Scientist: The target is a DUF3954 domain-containing protein, with the sequence: MNKYGGTLTKISTLEVGTKFYVVNGAWDGEVVEKDGIKQLIVGRGRTIPLTGKNAEYELYIDIKKNA

The starting nanobody is: QVQLVETGGGLVQAGGSLRLSCAASGNISGIITMGWFRQAPGKQRELVAAIQDDGITRYADSVKGRFTISRDNTKGSVYLQMNSLKPEDTAVYYCAAYYVSDDLELQPYWGRGTQVTVSS

In silico complex, binder last:
């Protein structure tokens, strides 16, 4: 299993609006939509489009409830 | 690639203070967060504090008000000021960084760790 906790999750499968805590990376992530394209927020307003090879991107996360 | 080196650990009396330093070397411009994790024998590694590239900080509840994380972006360095230390703060403290490459790859980097021991 994983060393640090959390669940290994393909980020592109998360619904827009999902907020999560990245285990062992110590940062808060969020899935948003921009111009019809799902994005992962990576700080300071920067986003990574979850398309192409990035659609397969995976992180160990804990989903935040009641966001 | 990024390398992380911790310094500043040691033995301290309860109620005392220590300051940990972590220097990042290599291509530091892609770092999105830096922080400190700790692991006591027989326990899971846990977050202590983190600071994002925009200055937002996060602390474990057990250290809020006692520990302060700060960052020198020009040197790629992060510091942890630990005040009012308690025996339960005894652990190996690891510096960590999350890095975003030009290829949008997120990877954690870890230091070797530095021992902090708080005696009663």
């Amino acid at each position: 299993m994983n060393k640090y906790g959390g669940t290994l999750t393909k980020i592109s499968t998360l619904e827009v609006g999902t907020k999560f805590y990245v285990v062992n990376g110590a940062w808060d992530g969020e899935v948003v939509e921009k111009d019809g394209i799902k994005q992962l927020i990576v700080g300071r307003g920067r986003t990574i489009p979850l398309t192409g090879k990035n659609a397969e991107y995976e992180l160990y996360i804990d989903i935040k409830k009641n966001a | 690639q990024v390398q992380l080196v911790e310094t500043g650990g040691g033995l301290v009396q309860a109620g005392g203070s220590l300051r940990l330093s972590c220097a990042a070397s290599g291509n530091i411009s892609g770092i999105i967060t830096m922080g400190w994790f700790r692991q006591a024998p027989g326990k899971q590694r846990e977050l202590v504090a983190a600071i994002q590239d925009d200055g937002i900080t996060r602390y474990a509840d057990s250290v809020k008000g006692r520990f302060t994380i700060s960052r020198d972006n020009t040197k790629g360095s992060v510091y942890l000021q630990m005040n009012s230390l308690k025996p339960e703060d005894t652990a190996v403290y690891y510096c960590a960084a999350y890095y975003v490459s030009d290829d949008l790859e997120l990877q954690p980097y870890w230091g070797r760790g530095t021992q902090v021991t708080v005696s009663s």

Colleague: All the structures and binding effects here come from computation, not measurement.

Scientist: Numbering each chain sequentially, what does Y to S at position 98, in the binder's CDR3, do?

Colleague: It is computed to be neutral, so the starting design stays the incumbent. S98 hydrogen-bonds to target W27 and the G25 backbone, but the start has no reliable pose for comparison.

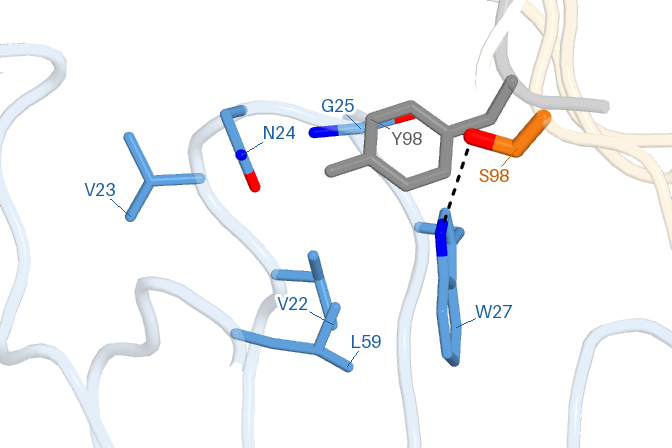
Y to S at position 98 near target G25 and W27, with the old side chain gray, the new one orange and target residues blue. Here and below, any dashes link polar atoms that lie close in one sampled model; the discussion ignores those that don't recur across predictions.

Scientist: What about I to L at position 32 in CDR1, with D to E at position 53 in CDR2?

Colleague: Predicted stability hardly moves. Both swaps conserve side-chain chemistry, and the binder's placement remains uncertain.

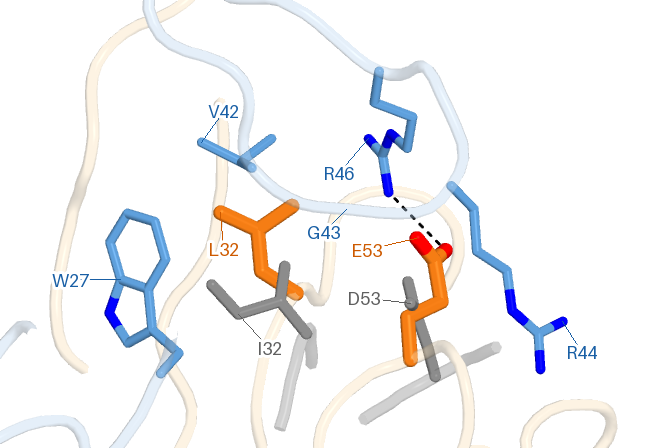
I to L at position 32 and D to E at position 53, near target W27, V42, R44 and R46.

Scientist: And D to Y at position 53 alone?

Colleague: The modelled interface is no better or worse. The aromatic ring rests against target R44, but that brings no clear gain, so D53 stays.

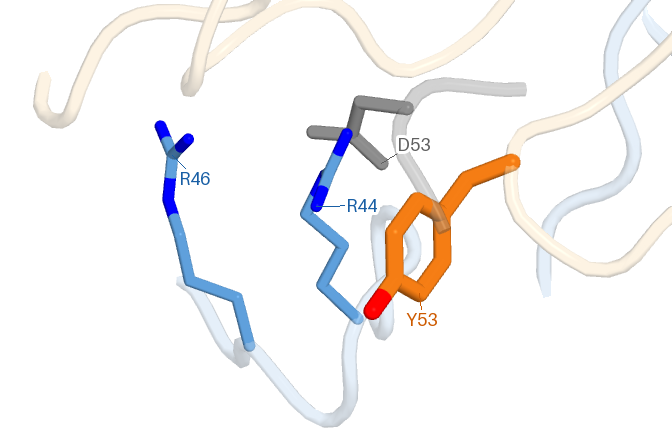
D to Y at position 53, beside target R44 and R46.

Scientist: How does Y to L at position 98 fare?

Colleague: It is computed to make little difference. With an aliphatic side chain replacing the ring, there is still no dependable binding mode.

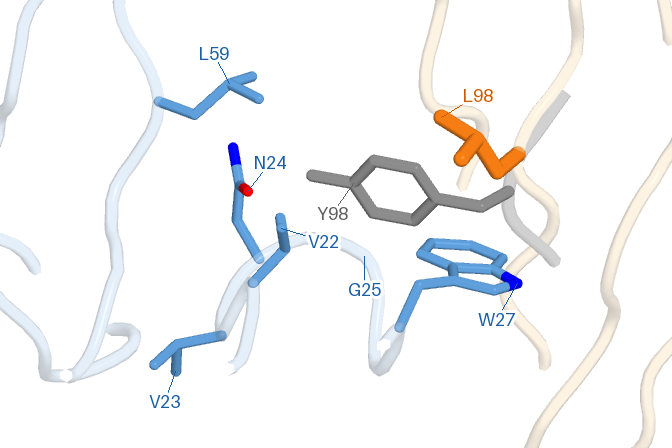
Y to L at position 98, near target N24, W27 and L59.

Scientist: Suppose R to E at position 58, in CDR2, comes with Y to V at position 98?

Colleague: That pair is predicted to destabilize the complex and is dropped. It reverses a charge and shrinks a side chain, but there are no trustworthy contacts to show which matters.

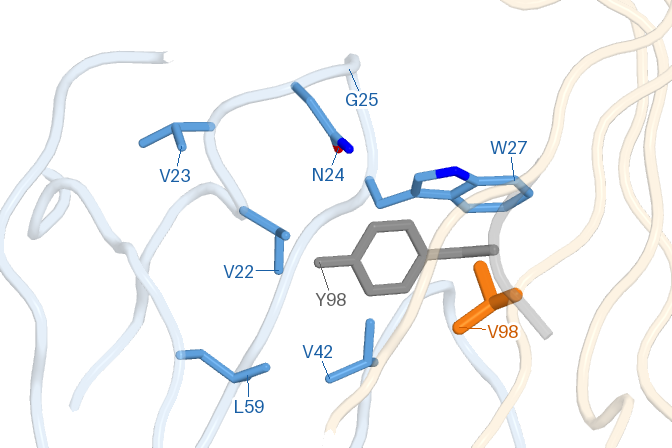
Y to V at position 98, near target W27, V42 and L59.

Scientist: Within CDR3, what about Y to N at position 98, D to Q at position 103 and P to G at position 108?

Colleague: Together they are computed to be neutral. Removing a ring, a charge and proline's rigidity leaves the pose unresolved.

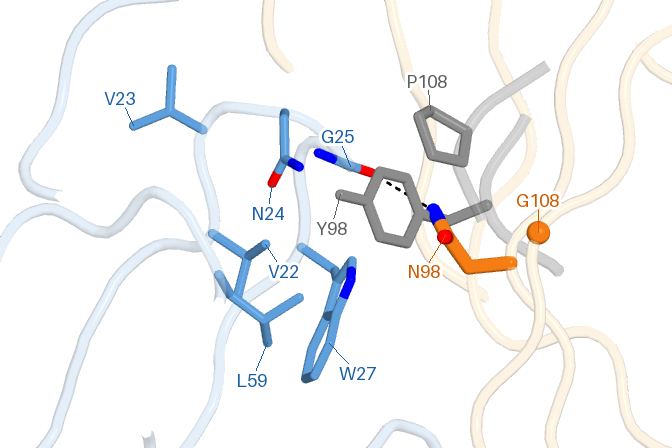
Y to N at position 98 and P to G at position 108, with target N24, W27 and L59.

Scientist: And L to P at position 104, in the same loop?

Colleague: Predicted stability stays level, and the start remains the incumbent. Proline restricts the backbone, yet no definite pose emerges.

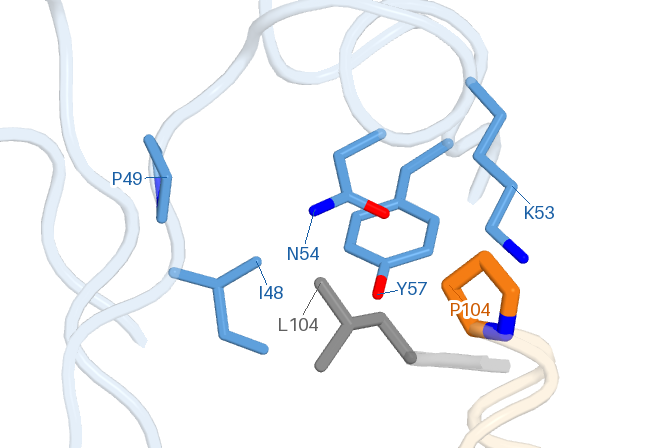
L to P at position 104, near target P49, N54 and Y57.

Scientist: What comes of Y to W at position 98, L to R at position 104 and Q to R at position 107?

Colleague: The modelled interface improves, making this the incumbent. A defined pose appears, with W98 against target N24, G25, W27 and L59, hydrogen-bonding to the N24 backbone. Binder R104 lies on target P49 and bonds through its backbone to N54, while binder R107 has no lasting contact. The broad indole plausibly suits this partly hydrophobic patch, though the trial isolates no single swap.

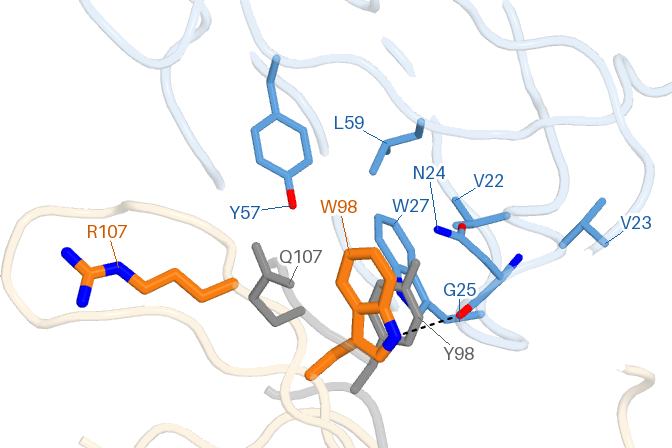
Y to W at position 98 and Q to R at position 107, with target N24, G25, W27 and L59.

Scientist: From there, what about D to S at position 54 in CDR2, with R to G at position 104?

Colleague: The combination is computed to be unfavorable and is discarded. S54 gives up D54's contact with target R44, and G104 only grazes target I48 and N54. Binder W98 also loses its hydrogen bond, and framework contacts shift, suggesting a disturbance beyond the swapped sites.

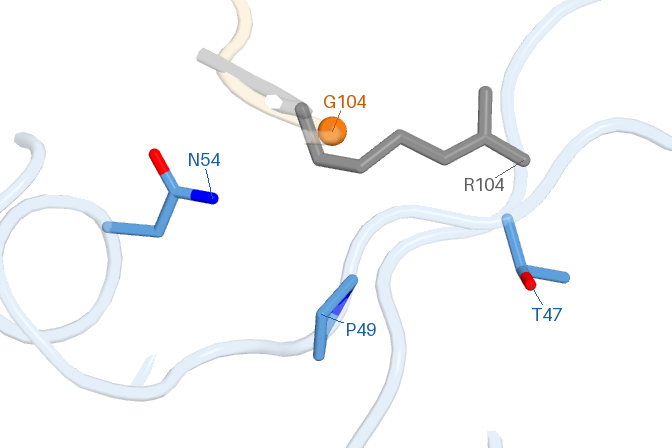
R to G at position 104, near target T47, P49 and N54.

Scientist: What does Q to L at position 52, in CDR2, do?

Colleague: It is predicted to stabilize the complex and joins the incumbent. Q52 brushes target A26, W27, D28 and G43, and L52 only the first two. Leucine may suit those nonpolar neighbors, but the contacts explain little, especially as binder R58 loses its packing against target Y21.

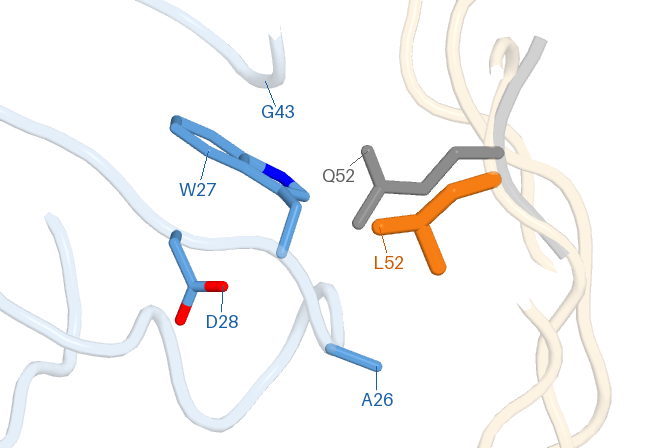
Q to L at position 52, near target A26, W27, D28 and G43.

Scientist: How about T to S at position 33 in CDR1, with D to V at position 102 in CDR3?

Colleague: This trial is computed to be favorable, and both swaps carry forward. T33 only skims target G25 and W27, whereas S33 hydrogen-bonds to the G25 backbone and sits against W27, which binder I32 now reaches too. Losing a methyl may allow a closer approach. Position 102 has no persistent contact either way, but could still contribute.

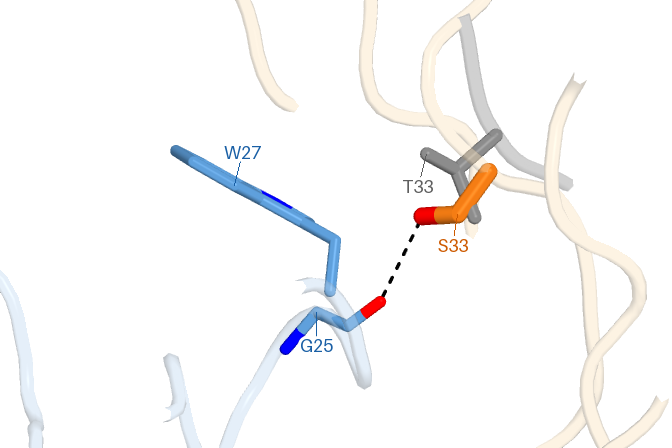
T to S at position 33, beside target G25 and W27.

Scientist: And R to V at position 58, with E to F at position 105 in CDR3?

Colleague: The modelled interface deteriorates sharply, so neither is kept. In the incumbent, R58 forms a salt bridge with target D28 and bonds to the A26 backbone, while binder E105 pairs with target K53. Nonpolar side chains can do none of this, which may be why the variant cannot be reliably placed.

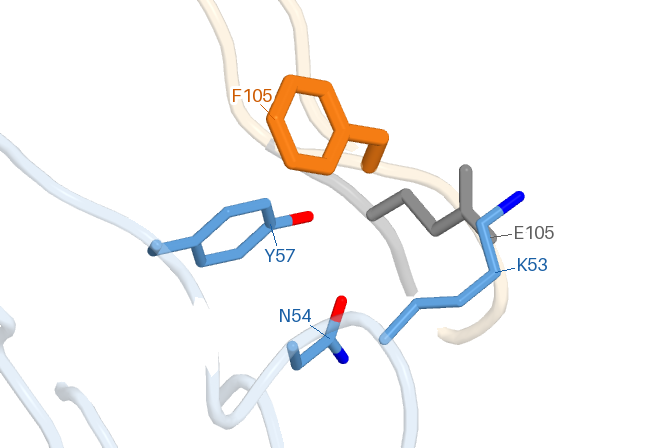
E to F at position 105, overlaid on the incumbent's pose near target K53, N54 and Y57.

Scientist: What about R to G at position 104 by itself?

Colleague: It is predicted to destabilize the complex greatly, and R104 stays. In this incumbent, arginine hydrogen-bonds to target T47 and, through its backbone, N54. Glycine instead makes a backbone bond to target Y57, and binder S33 and F37 change partners. Lost side-chain contacts and added flexibility may let the binder slide.

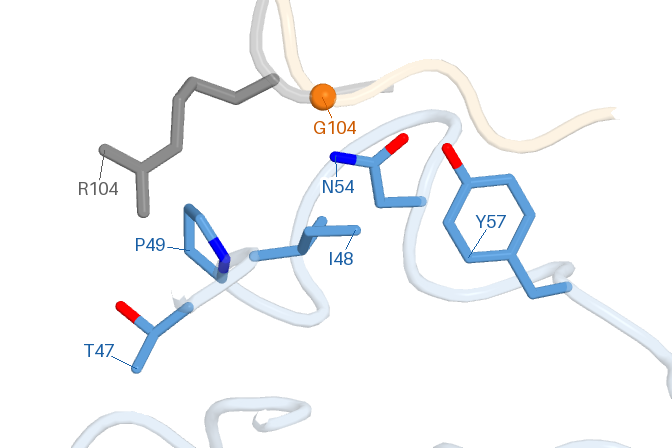
R to G at position 104, with target T47, N54 and Y57.

Scientist: What follows from I to V at position 32, with E to Y at position 105?

Colleague: They are computed to be strongly unfavorable and are set aside. The shorter V32 keeps target V42 but trades W27 for R46. Y105 touches target K53 without the salt bridge, and binder L106 loses target L59. Either the missing charge pair or the reduced hydrophobic packing could be responsible.

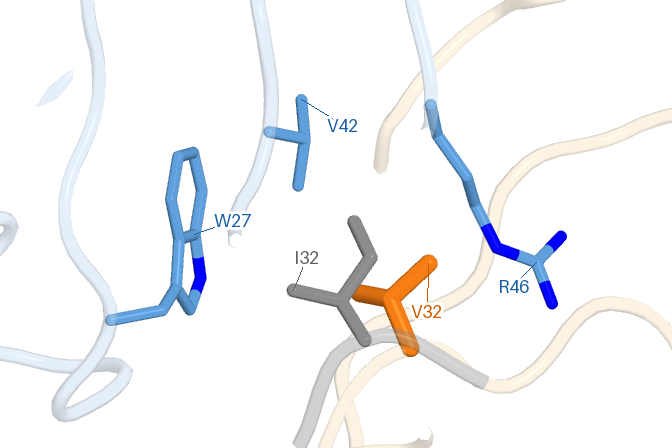
I to V at position 32, near target W27, V42 and R46.

Scientist: And Y to L at position 99, in CDR3?

Colleague: With this swap the modelled interface improves, giving a new incumbent. Neither residue steadily touches the target, so the effect is probably indirect, perhaps through loop shape. Binder V100 gains contact with target R46, while binder D54 leaves target R44.

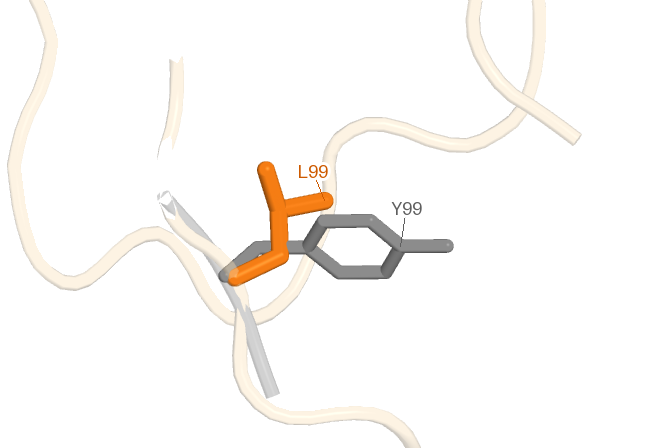
Y to L at position 99, with no target residue close enough to draw.

Scientist: What about S to M at position 33, D to E at position 53 and V to Y at position 100?

Colleague: These are predicted to destabilize the complex, so the incumbent stands. M33 touches target G25 but loses the hydrogen bond and W27. E53 keeps the salt bridge to target R46 but loses R44, and binder Y100 loses target V42. Binder I31's backbone bond to target R46 also disappears. All three replacements are larger, so crowding is plausible.

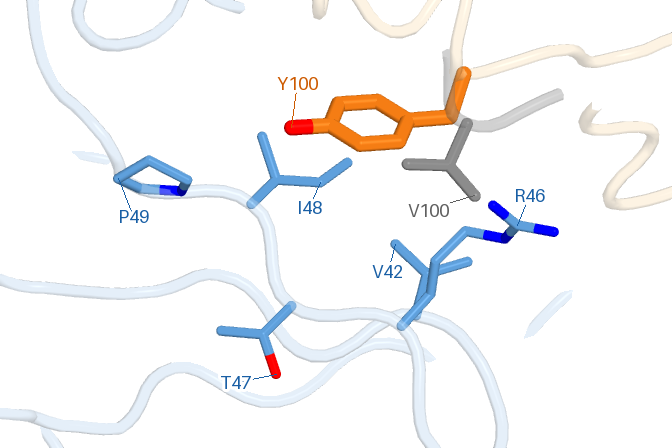
V to Y at position 100, near target V42, R46 and I48.

Scientist: How do R to L at position 104, E to Y at position 105 and L to V at position 106 fare?

Colleague: The modelled interface deteriorates severely, and they are rejected. In the incumbent, R104 meets target P49 and N54, E105 pairs with target K53, and L106 nestles among target W27, I48, Y57 and L59. The variant has no credible pose, perhaps because it removes both charges and shortens a hydrophobic anchor.

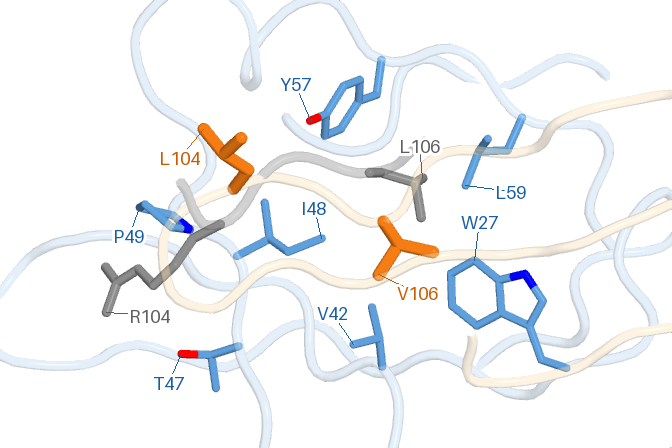
R to L at position 104 and L to V at position 106, overlaid on the incumbent's pose near target W27, I48, P49 and Y57.

Scientist: Which design is best overall?

Colleague: The one carrying S33, L52, W98, L99, V102, R104 and R107, which is predicted to form a far more stable complex than the start: QVQLVETGGGLVQAGGSLRLSCAASGNISGIISMGWFRQAPGKQRELVAAILDDGITRYADSVKGRFTISRDNTKGSVYLQMNSLKPEDTAVYYCAAWLVSVDRELRPYWGRGTQVTVSS

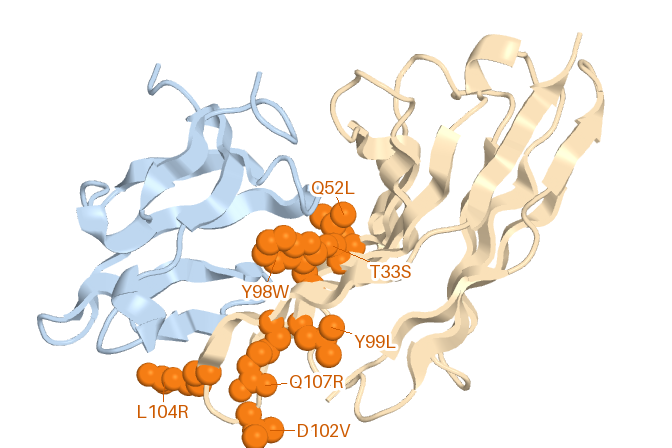
The final complex, with the target pale blue, the binder pale orange and side chains that differ from the start as orange spheres.

Scientist: So what does this target want from a binder?

Colleague: The predictions favor hydrophobic cover for target W27, V42, I48 and L59, supplied by binder W98, I32, V100 and L106, with a small hydrogen-bonding residue at 33. They also favor complementary charges: binder D53 with target R46, R58 with target D28, and E105 with target K53. Arginine is preferred over glycine at binder position 104, and leucine helps at 52 and 99 despite little or no direct contact. Framework Q44, R45 and W110 meet the target's N-terminus, though no trial probes them.

The predictions disfavor glycine at 104 and, judging only from combined swaps, removing the charges at 58 and 105, shortening 32 and 106, or enlarging 33, 53 and 100 together.